# A nanobody against a bacterial MGMT family protein

The nanobody covers a patch of helices and loops on a bacterial MGMT family protein, where nonpolar side chains lie beside histidines, acidic residues and exposed backbone. All structures and binding effects here come from computational prediction rather than measurement.

Target: MEQHKRKQPHTFEAIWQLARQIPFGRVTTYGRLARLAGDPRLSRVVGYAMHGAPPDVPCHRVVNRQGELSDAFSPLGKATHRALLEAEGVPFLPDGRVDLKAVLWPRP

Starting nanobody: EVQLLESGGGLVQPGGSLRLSCAASGFTVSRYIMSWVRQAPGKGPEWVSGIYWDRNVKYYADSVKGRFTISRDNSKNTLYLQMNSLRAEDTAVYYCARVNGGGGGGLLGYRGQGTLVTVSS

Structure prediction before any mutation:
Amino acid sequence: MEQHKRKQPHTFEAIWQLARQIPFGRVTTYGRLARLAGDPRLSRVVGYAMHGAPPDVPCHRVVNRQGELSDAFSPLGKATHRALLEAEGVPFLPDGRVDLKAVLWPRP
Amino acid sequence: EVQLLESGGGLVQPGGSLRLSCAASGFTVSRYIMSWVRQAPGKGPEWVSGIYWDRNVKYYADSVKGRFTISRDNSKNTLYLQMNSLRAEDTAVYYCARVNGGGGGGLLGYRGQGTLVTVSS
Repeated sequence: MEQHKRKQPHTFEAIWQLARQIPFGRVTTYGRLARLAGDPRLSRVVGYAMHGAPPDVPCHRVVNRQGELSDAFSPLGKATHRALLEAEGVPFLPDGRVDLKAVLWPRP
Repeated sequence: EVQLLESGGGLVQPGGSLRLSCAASGFTVSRYIMSWVRQAPGKGPEWVSGIYWDRNVKYYADSVKGRFTISRDNSKNTLYLQMNSLRAEDTAVYYCARVNGGGGGGLLGYRGQGTLVTVSS
């Protein structure tokens, strides 16, 4: 129990450190970040880590596999998420999804 | 405790200018992405402008581009919105808000009480 608890905080911290490396103007996906963190099965854990992230972690640069925006951002949900990515020059497809082909973070 | 206090609203004629201020306490504004949102009477809230923590990148809704300027003074822990060439459709309560990607707080999240801007002839 205690060892498992300590591993969870270390896992989130590792995910946050990887997320901080996502360059301005680039995005990645929860699954790709999980893979970088050492286990591609951890996509849901990456989502939880972004949900509780410190303020300096660029959570807006992490999107789902389809490039869809998140309602989790405050204020104003998806509108805020879009505004943040547009400020970084991230292009969008006509249907409102991020143009992943253009801006997906290459493997470091 | 996180607090945001907006001020500087008032009654102004079309074409006029106002400068809104947002004094923050309980956190450092330069560590967060900060924003202004507004809510006109009878309408839902609308995103207006934002400013980044690390690159001082600024962005604006199309409806205010060229007329509004967001800025911050890190030494005073204060966010500003300079509003020029005001129009009747800018009438709204303006809120400063801390952007939060962690899903905290409803649509507006952490925000102040708001400051009323009325643009009327």

Numbering is sequential along each chain, not by an antibody scheme. Target residues are marked "target"; all others are the binder's. Initially, CDR1 meets target P55 and L84, CDR2 covers the helix around target A87, and CDR3 follows the loop around target S74.

## CDR3 and the edge of CDR2

Problem 1. What does G103->R do in CDR3?

Solution. It ranks about the same, so the starting design remains the running best. A backbone hydrogen bond with target A72 gives way to packing against target H51, while framework W47 gains a hydrogen bond to target T80. These changes may offset each other.

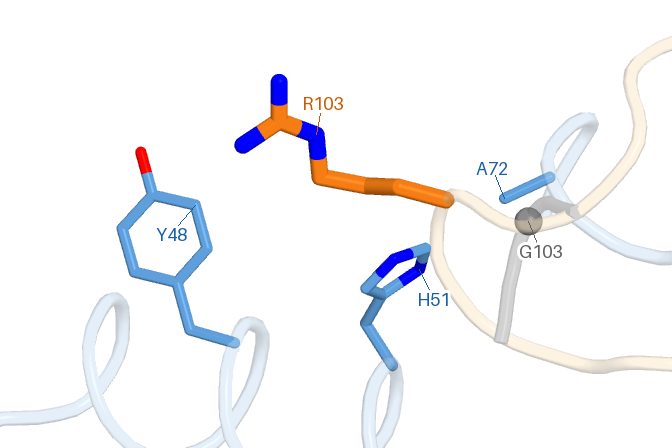
G103->R, with the old residue in gray, the new in orange, and target Y48, H51 and A72 in blue. In every panel, a dashed line is a polar contact in that particular model; only those that persist from model to model count as bonds in the text.

Problem 2. How does the opposite charge, G103->D, fare?

Solution. Predicted binding is essentially unchanged, and glycine stays. Aspartate loses the bond to target A72 and only grazes target H51, suggesting that charge matters little here.

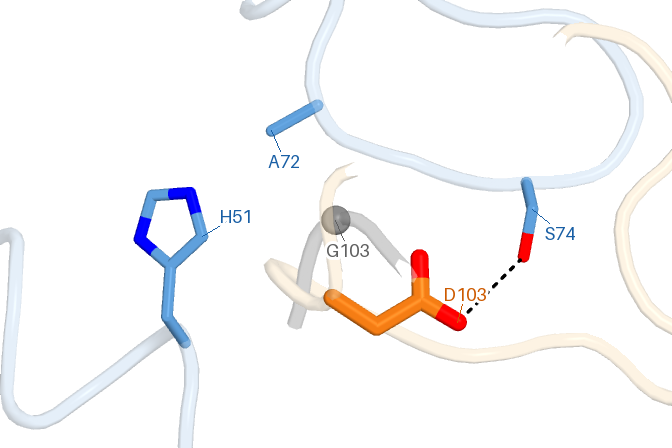
G103->D beside target H51, A72 and S74.

Problem 3. What follows from L108->G, later in CDR3?

Solution. The rank holds steady, and leucine is retained. It only brushes target P75, so probably little is lost when glycine drops that contact. W47 again gains a hydrogen bond to target T80.

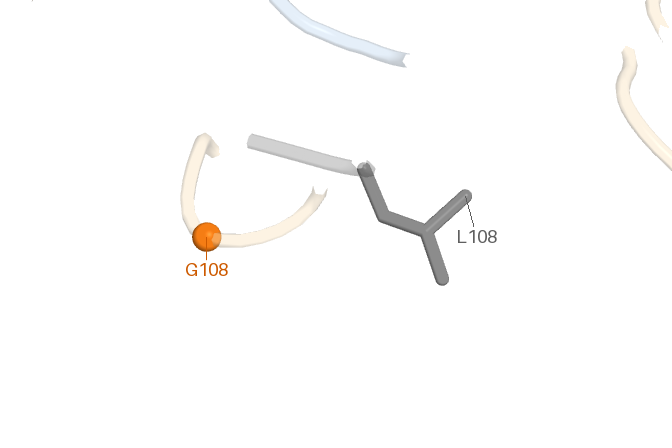
L108->G, with the old binder laid onto the new pose.

Problem 4. How does R55->K in CDR2 compare?

Solution. It ranks level with the running best and is not kept. Arginine rests against target F24, whereas lysine finds no lasting partner, so that contact appears dispensable.

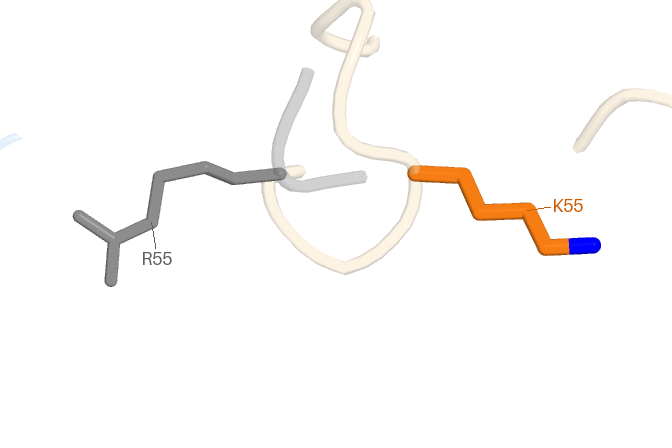
R55->K, with the old binder superimposed on the new pose.

## CDR3, CDR1 and neighboring positions

Problem 5. What is the effect of G101->S in CDR3?

Solution. The variant is predicted to bind more tightly and becomes the running best. Glycine only skims target A72 and F73. Serine packs against target C59 and F73 and hydrogen-bonds to the backbone of target M50, plausibly filling a small space while satisfying a polar group.

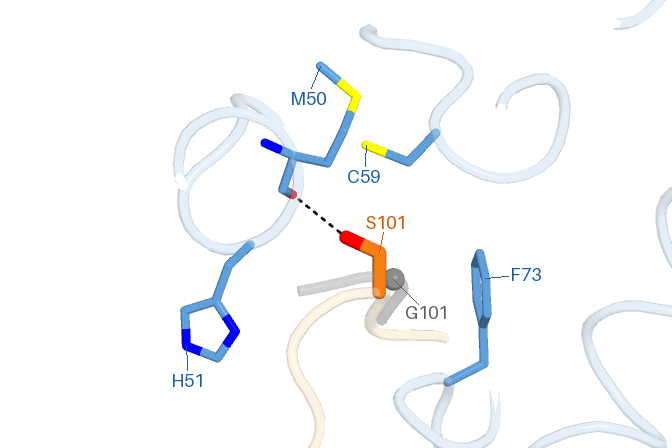
G101->S among target M50, H51, C59 and F73.

Problem 6. What happens with V29->F in CDR1?

Solution. It ranks higher and is carried forward. Neither residue makes a steady target contact, so the effect is presumably indirect, perhaps through the shape of CDR1. R31 gains a salt bridge with target D56 and Y59 packs against target E86, while Y52 loses its packing on target H60 and W53 its packing on target D56.

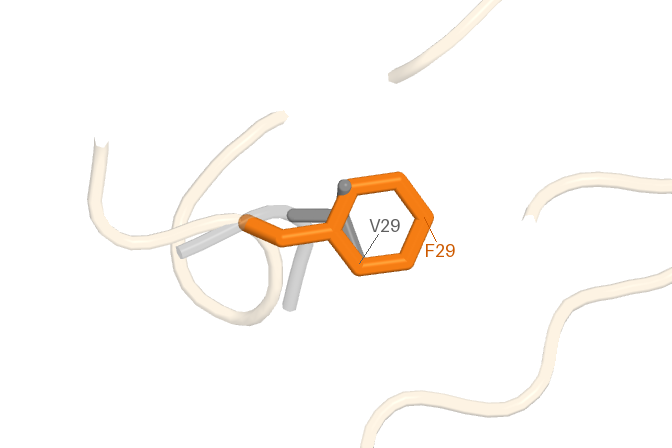
A close-up of V29->F.

Problem 7. How does R31->G + Y32->I + S35->R in CDR1 fare?

Solution. It is predicted to bind far more weakly and is discarded. Beforehand, R31 pairs with target D56, R31 and Y32 lie against target P55, and S35 grazes target P75. The variant cannot be placed on the target with confidence, so its contacts are unknown, and no single replacement can be blamed.

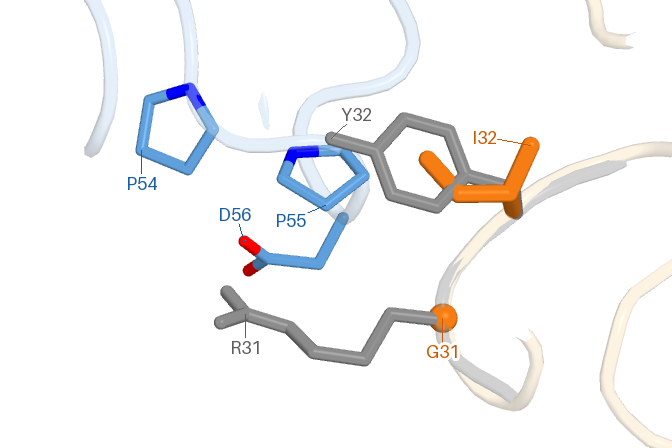
R31->G + Y32->I, laid onto the earlier pose beside target P54, P55 and D56.

Problem 8. What does G103->S do in CDR3?

Solution. The ranking hardly moves, and glycine stays. Serine has no stable contact, but neighboring G102 takes over the backbone bond with target A72. This glycine-rich stretch seems flexible enough to compensate.

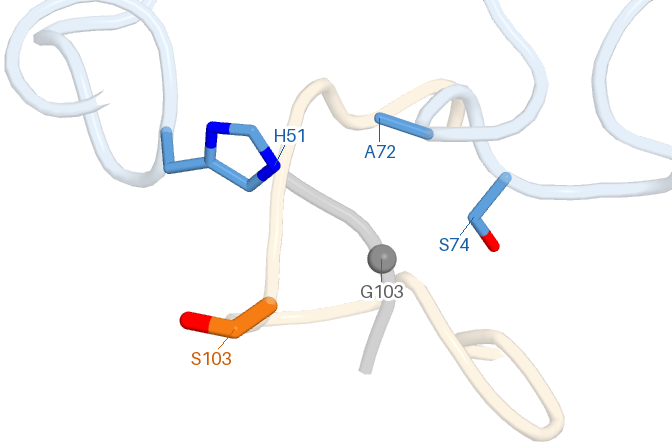
G103->S near target H51, A72 and S74.

Problem 9. What comes of V99->S in CDR3?

Solution. The replacement is predicted to impair binding severely and is dropped. Valine sits against target T80, while serine only brushes target S74, P75 and T80. Hydrogen bonds also vanish between W47 and target T80, S101 and target M50, and L107 and target L76. Valine's branched, nonpolar side chain may seat the whole loop.

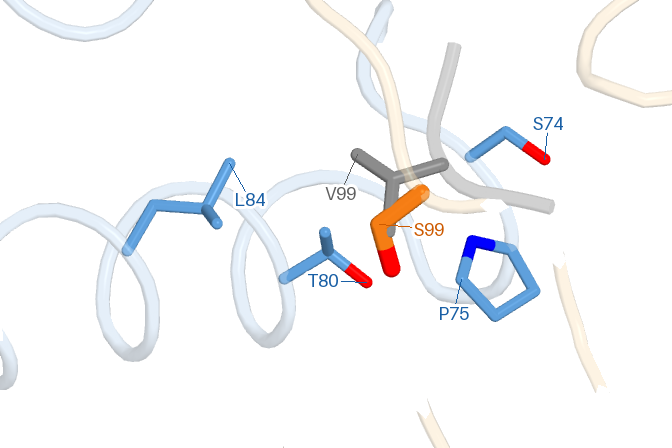
V99->S with target S74, P75, T80 and L84.

Problem 10. How does R31->K + R55->G + N100->D, spanning all three CDRs, compare?

Solution. It is predicted to improve binding and becomes the running best. K31 lacks arginine's salt bridge with target D56, position 55 has no steady contact before or after, and D100 preserves the backbone bond with target S74.

Elsewhere, Y52 gains packing on target L84, and W53 meets target D56 and hydrogen-bonds to the backbone of target P55. W47 loses contacts with target L76 and T80, and Y59 a hydrogen bond to target E86. Closer seating of CDR2 may outweigh the losses, but the credit cannot be assigned to one replacement.

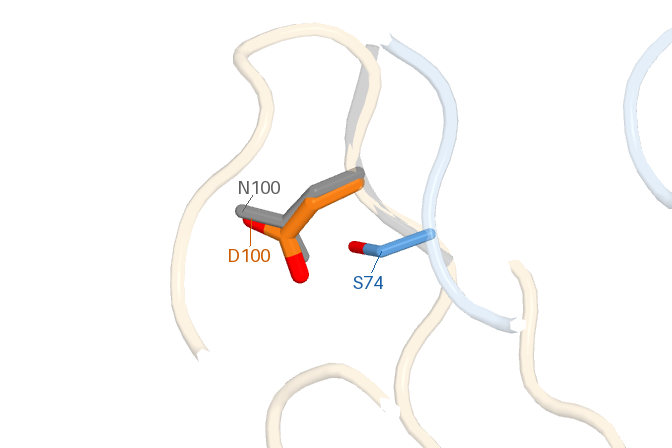
N100->D beside target S74.

Problem 11. What does V99->Q + S101->W + G109->W do in CDR3?

Solution. It ranks lower and is set aside. W101 spreads over target M50, H51, C59, A72 and F73, and W109 packs against target P75. However, Q99 only grazes target T80, and L107 loses its packing and backbone bond with target L76. The added aromatic contact apparently fails to make up for a disturbed loop, though the individual effects are not separated.

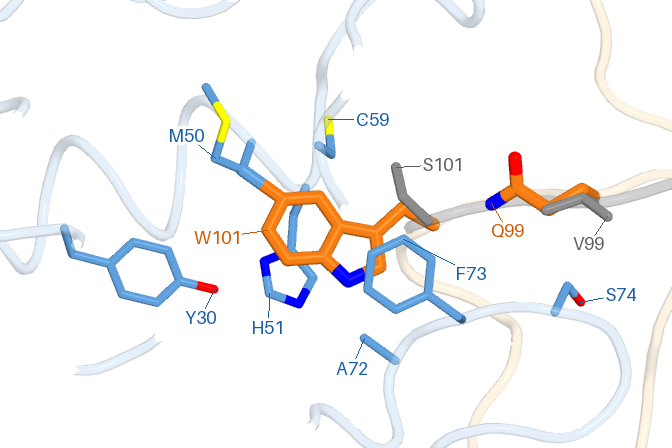
S101->W + V99->Q near target M50, H51, C59, A72, F73 and S74.

## CDR2 and the target helices

Problem 12. What results from V57->T + Y59->I + G103->S?

Solution. Predicted binding is about the same, so the running best stands. In CDR2, position 57 shifts from target F24 to target A87, and I59 keeps tyrosine's packing on target A83 and A87 but not target L84. S103 gives up the backbone bond with target A72, W53 loses target P55 and D56, and L108 gains target L76. An aliphatic side chain may suffice to cover the small alanines.

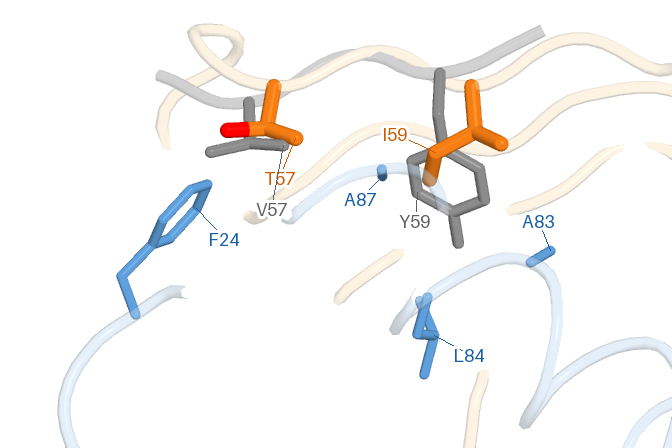
Y59->I + V57->T with target F24, A83, L84 and A87.

Problem 13. How does Y52->K + D100->L + G104->T, in CDR2 and CDR3, fare?

Solution. It ranks far lower and is rejected. Y52 hydrogen-bonds to target H60, E88 and the backbone of target L84, and packs against target L84 and E88. Lysine instead forms a salt bridge with target E86 in a shifted pose. L100 loses the backbone bond with target S74, and T104 merely skims target A53. Losing the tyrosine network is a plausible cause, though this trial does not isolate it.

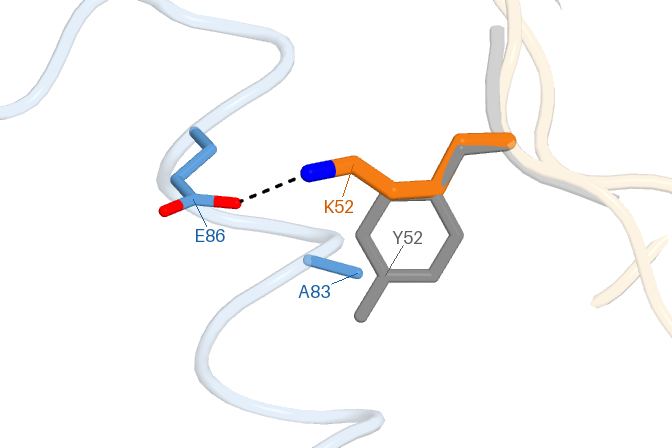
Y52->K near target A83 and E86, with the old binder laid onto the new pose.

Problem 14. What does Y52->R do alone?

Solution. This variant is predicted to bind much more weakly, so tyrosine stays. Arginine loses tyrosine's hydrogen bonds and packing and brings a positive charge close to target R61. Repulsion may add to the cost, but the site probably needs a ring that packs while presenting a hydroxyl.

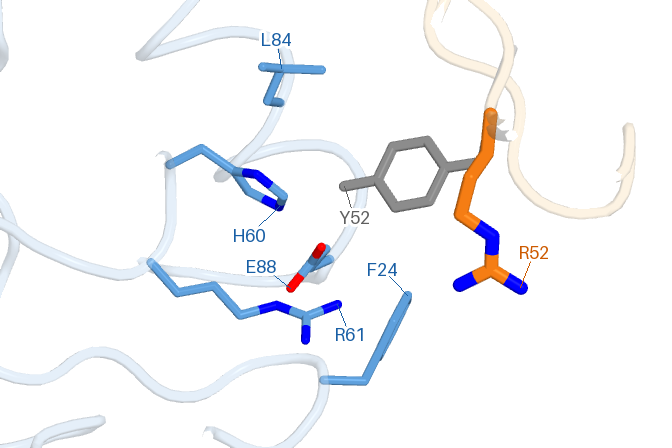
Y52->R among target F24, H60, R61, L84 and E88.

## Around target P55 and H60

Problem 15. What is the effect of Y32->S in CDR1?

Solution. It is predicted to impair binding and is not kept. Tyrosine lies against target P55, which serine scarcely reaches. Y52 also loses packing on target L84, and L107 its hold on target L76. Aromatic rings pair well with proline, and this pairing may steady the wider interface.

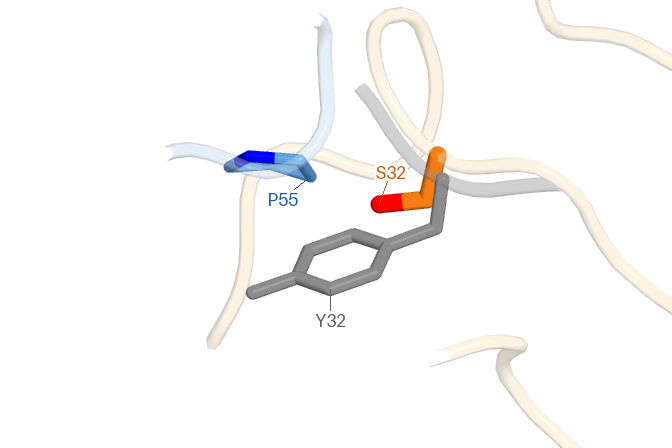
Y32->S beside target P55.

Problem 16. How does K31->I + W53->N + L108->M, across the three CDRs, compare?

Solution. It ranks alongside the running best, which is retained. N53 loses tryptophan's contacts with target P55 and D56, but I31 now packs against target P55, and W47 regains target L76 and T80. M108, like leucine, stays marginal. The gains may mask a cost of removing tryptophan.

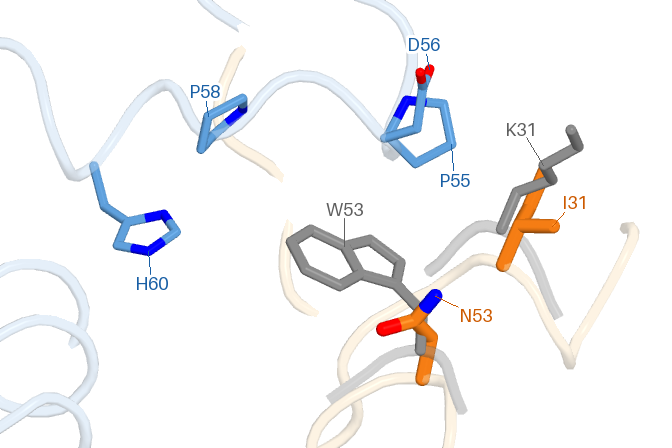
W53->N + K31->I with target P55, D56, P58 and H60.

Problem 17. What follows from Y32->L in CDR1?

Solution. The design ranks much lower, and tyrosine remains. Leucine still packs against target P55, yet Y52 loses its hold on target L84, and W53 its hydrogen bond to target P55. Nonpolar contact alone seems insufficient, pointing to tyrosine's shape. The contacts do not clearly explain why leucine costs more than serine.

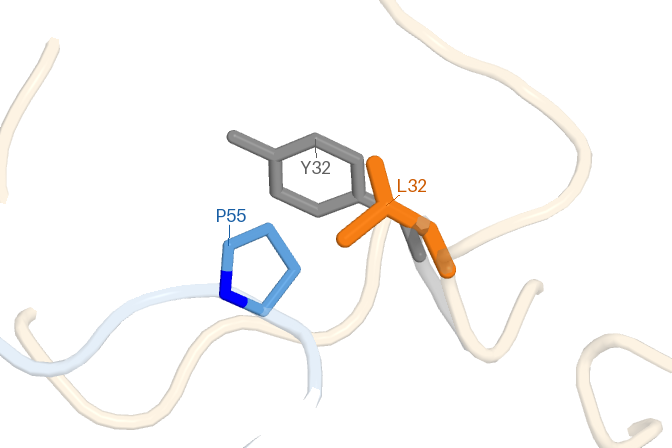
Y32->L beside target P55.

Problem 18. What does Y52->M + R98->P + G104->S do in CDR2 and CDR3?

Solution. It is predicted to bind far more weakly and is discarded. Methionine only brushes target H60, R61 and E88, without tyrosine's hydrogen bonds. P98, like arginine, grazes target S74 and P75, but may constrain CDR3. S104 gains packing on target G52 and A53 and a hydrogen bond to the latter's backbone, while L107 loses target L76. The result fits a need for Y52, although the other replacements may contribute.

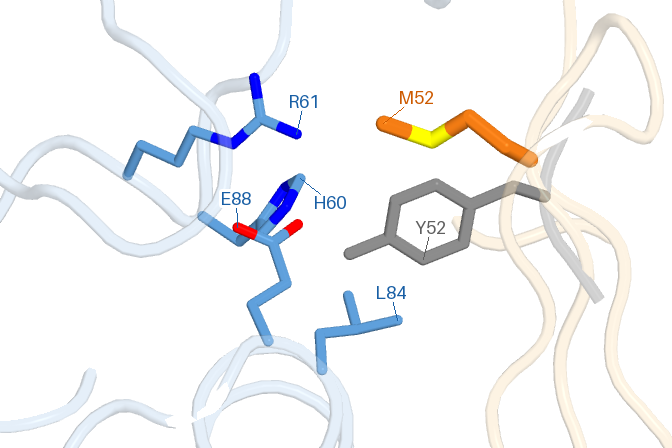
Y52->M among target H60, R61, L84 and E88.

## The whole interface

The overall best comes from trial 10 and carries V29->F + R31->K + R55->G + N100->D + G101->S. It ranks far higher than the start, and its interface is predicted with confidence.

Final nanobody: EVQLLESGGGLVQPGGSLRLSCAASGFTFSKYIMSWVRQAPGKGPEWVSGIYWDGNVKYYADSVKGRFTISRDNSKNTLYLQMNSLRAEDTAVYYCARVDSGGGGGLLGYRGQGTLVTVSS

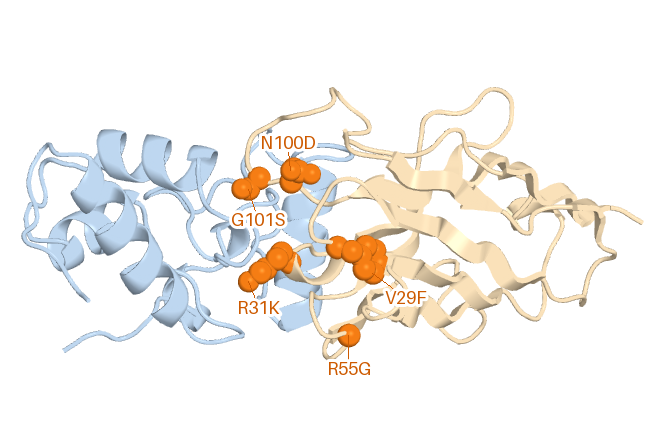
The final complex, with the target pale blue, the binder pale orange and side chains that differ from the start as orange spheres.

The predictions favor tyrosine at 52 to link target H60, L84 and E88, tyrosine at 32 against target P55, and a compact nonpolar valine at 99 against target T80. They also favor a small serine at 101 beside target C59 and F73, and phenylalanine at 29, away from direct contact. The best design holds target A72, S74 and L76 through CDR3 backbone hydrogen bonds, while positions 55, 103 and 108 tolerate the replacements tried.

The predictions argue against positive charge at 52, serine or leucine at 32, and polar residues at 99. Extra bulk or a new salt bridge is not expected to help when it comes at the expense of these central contacts.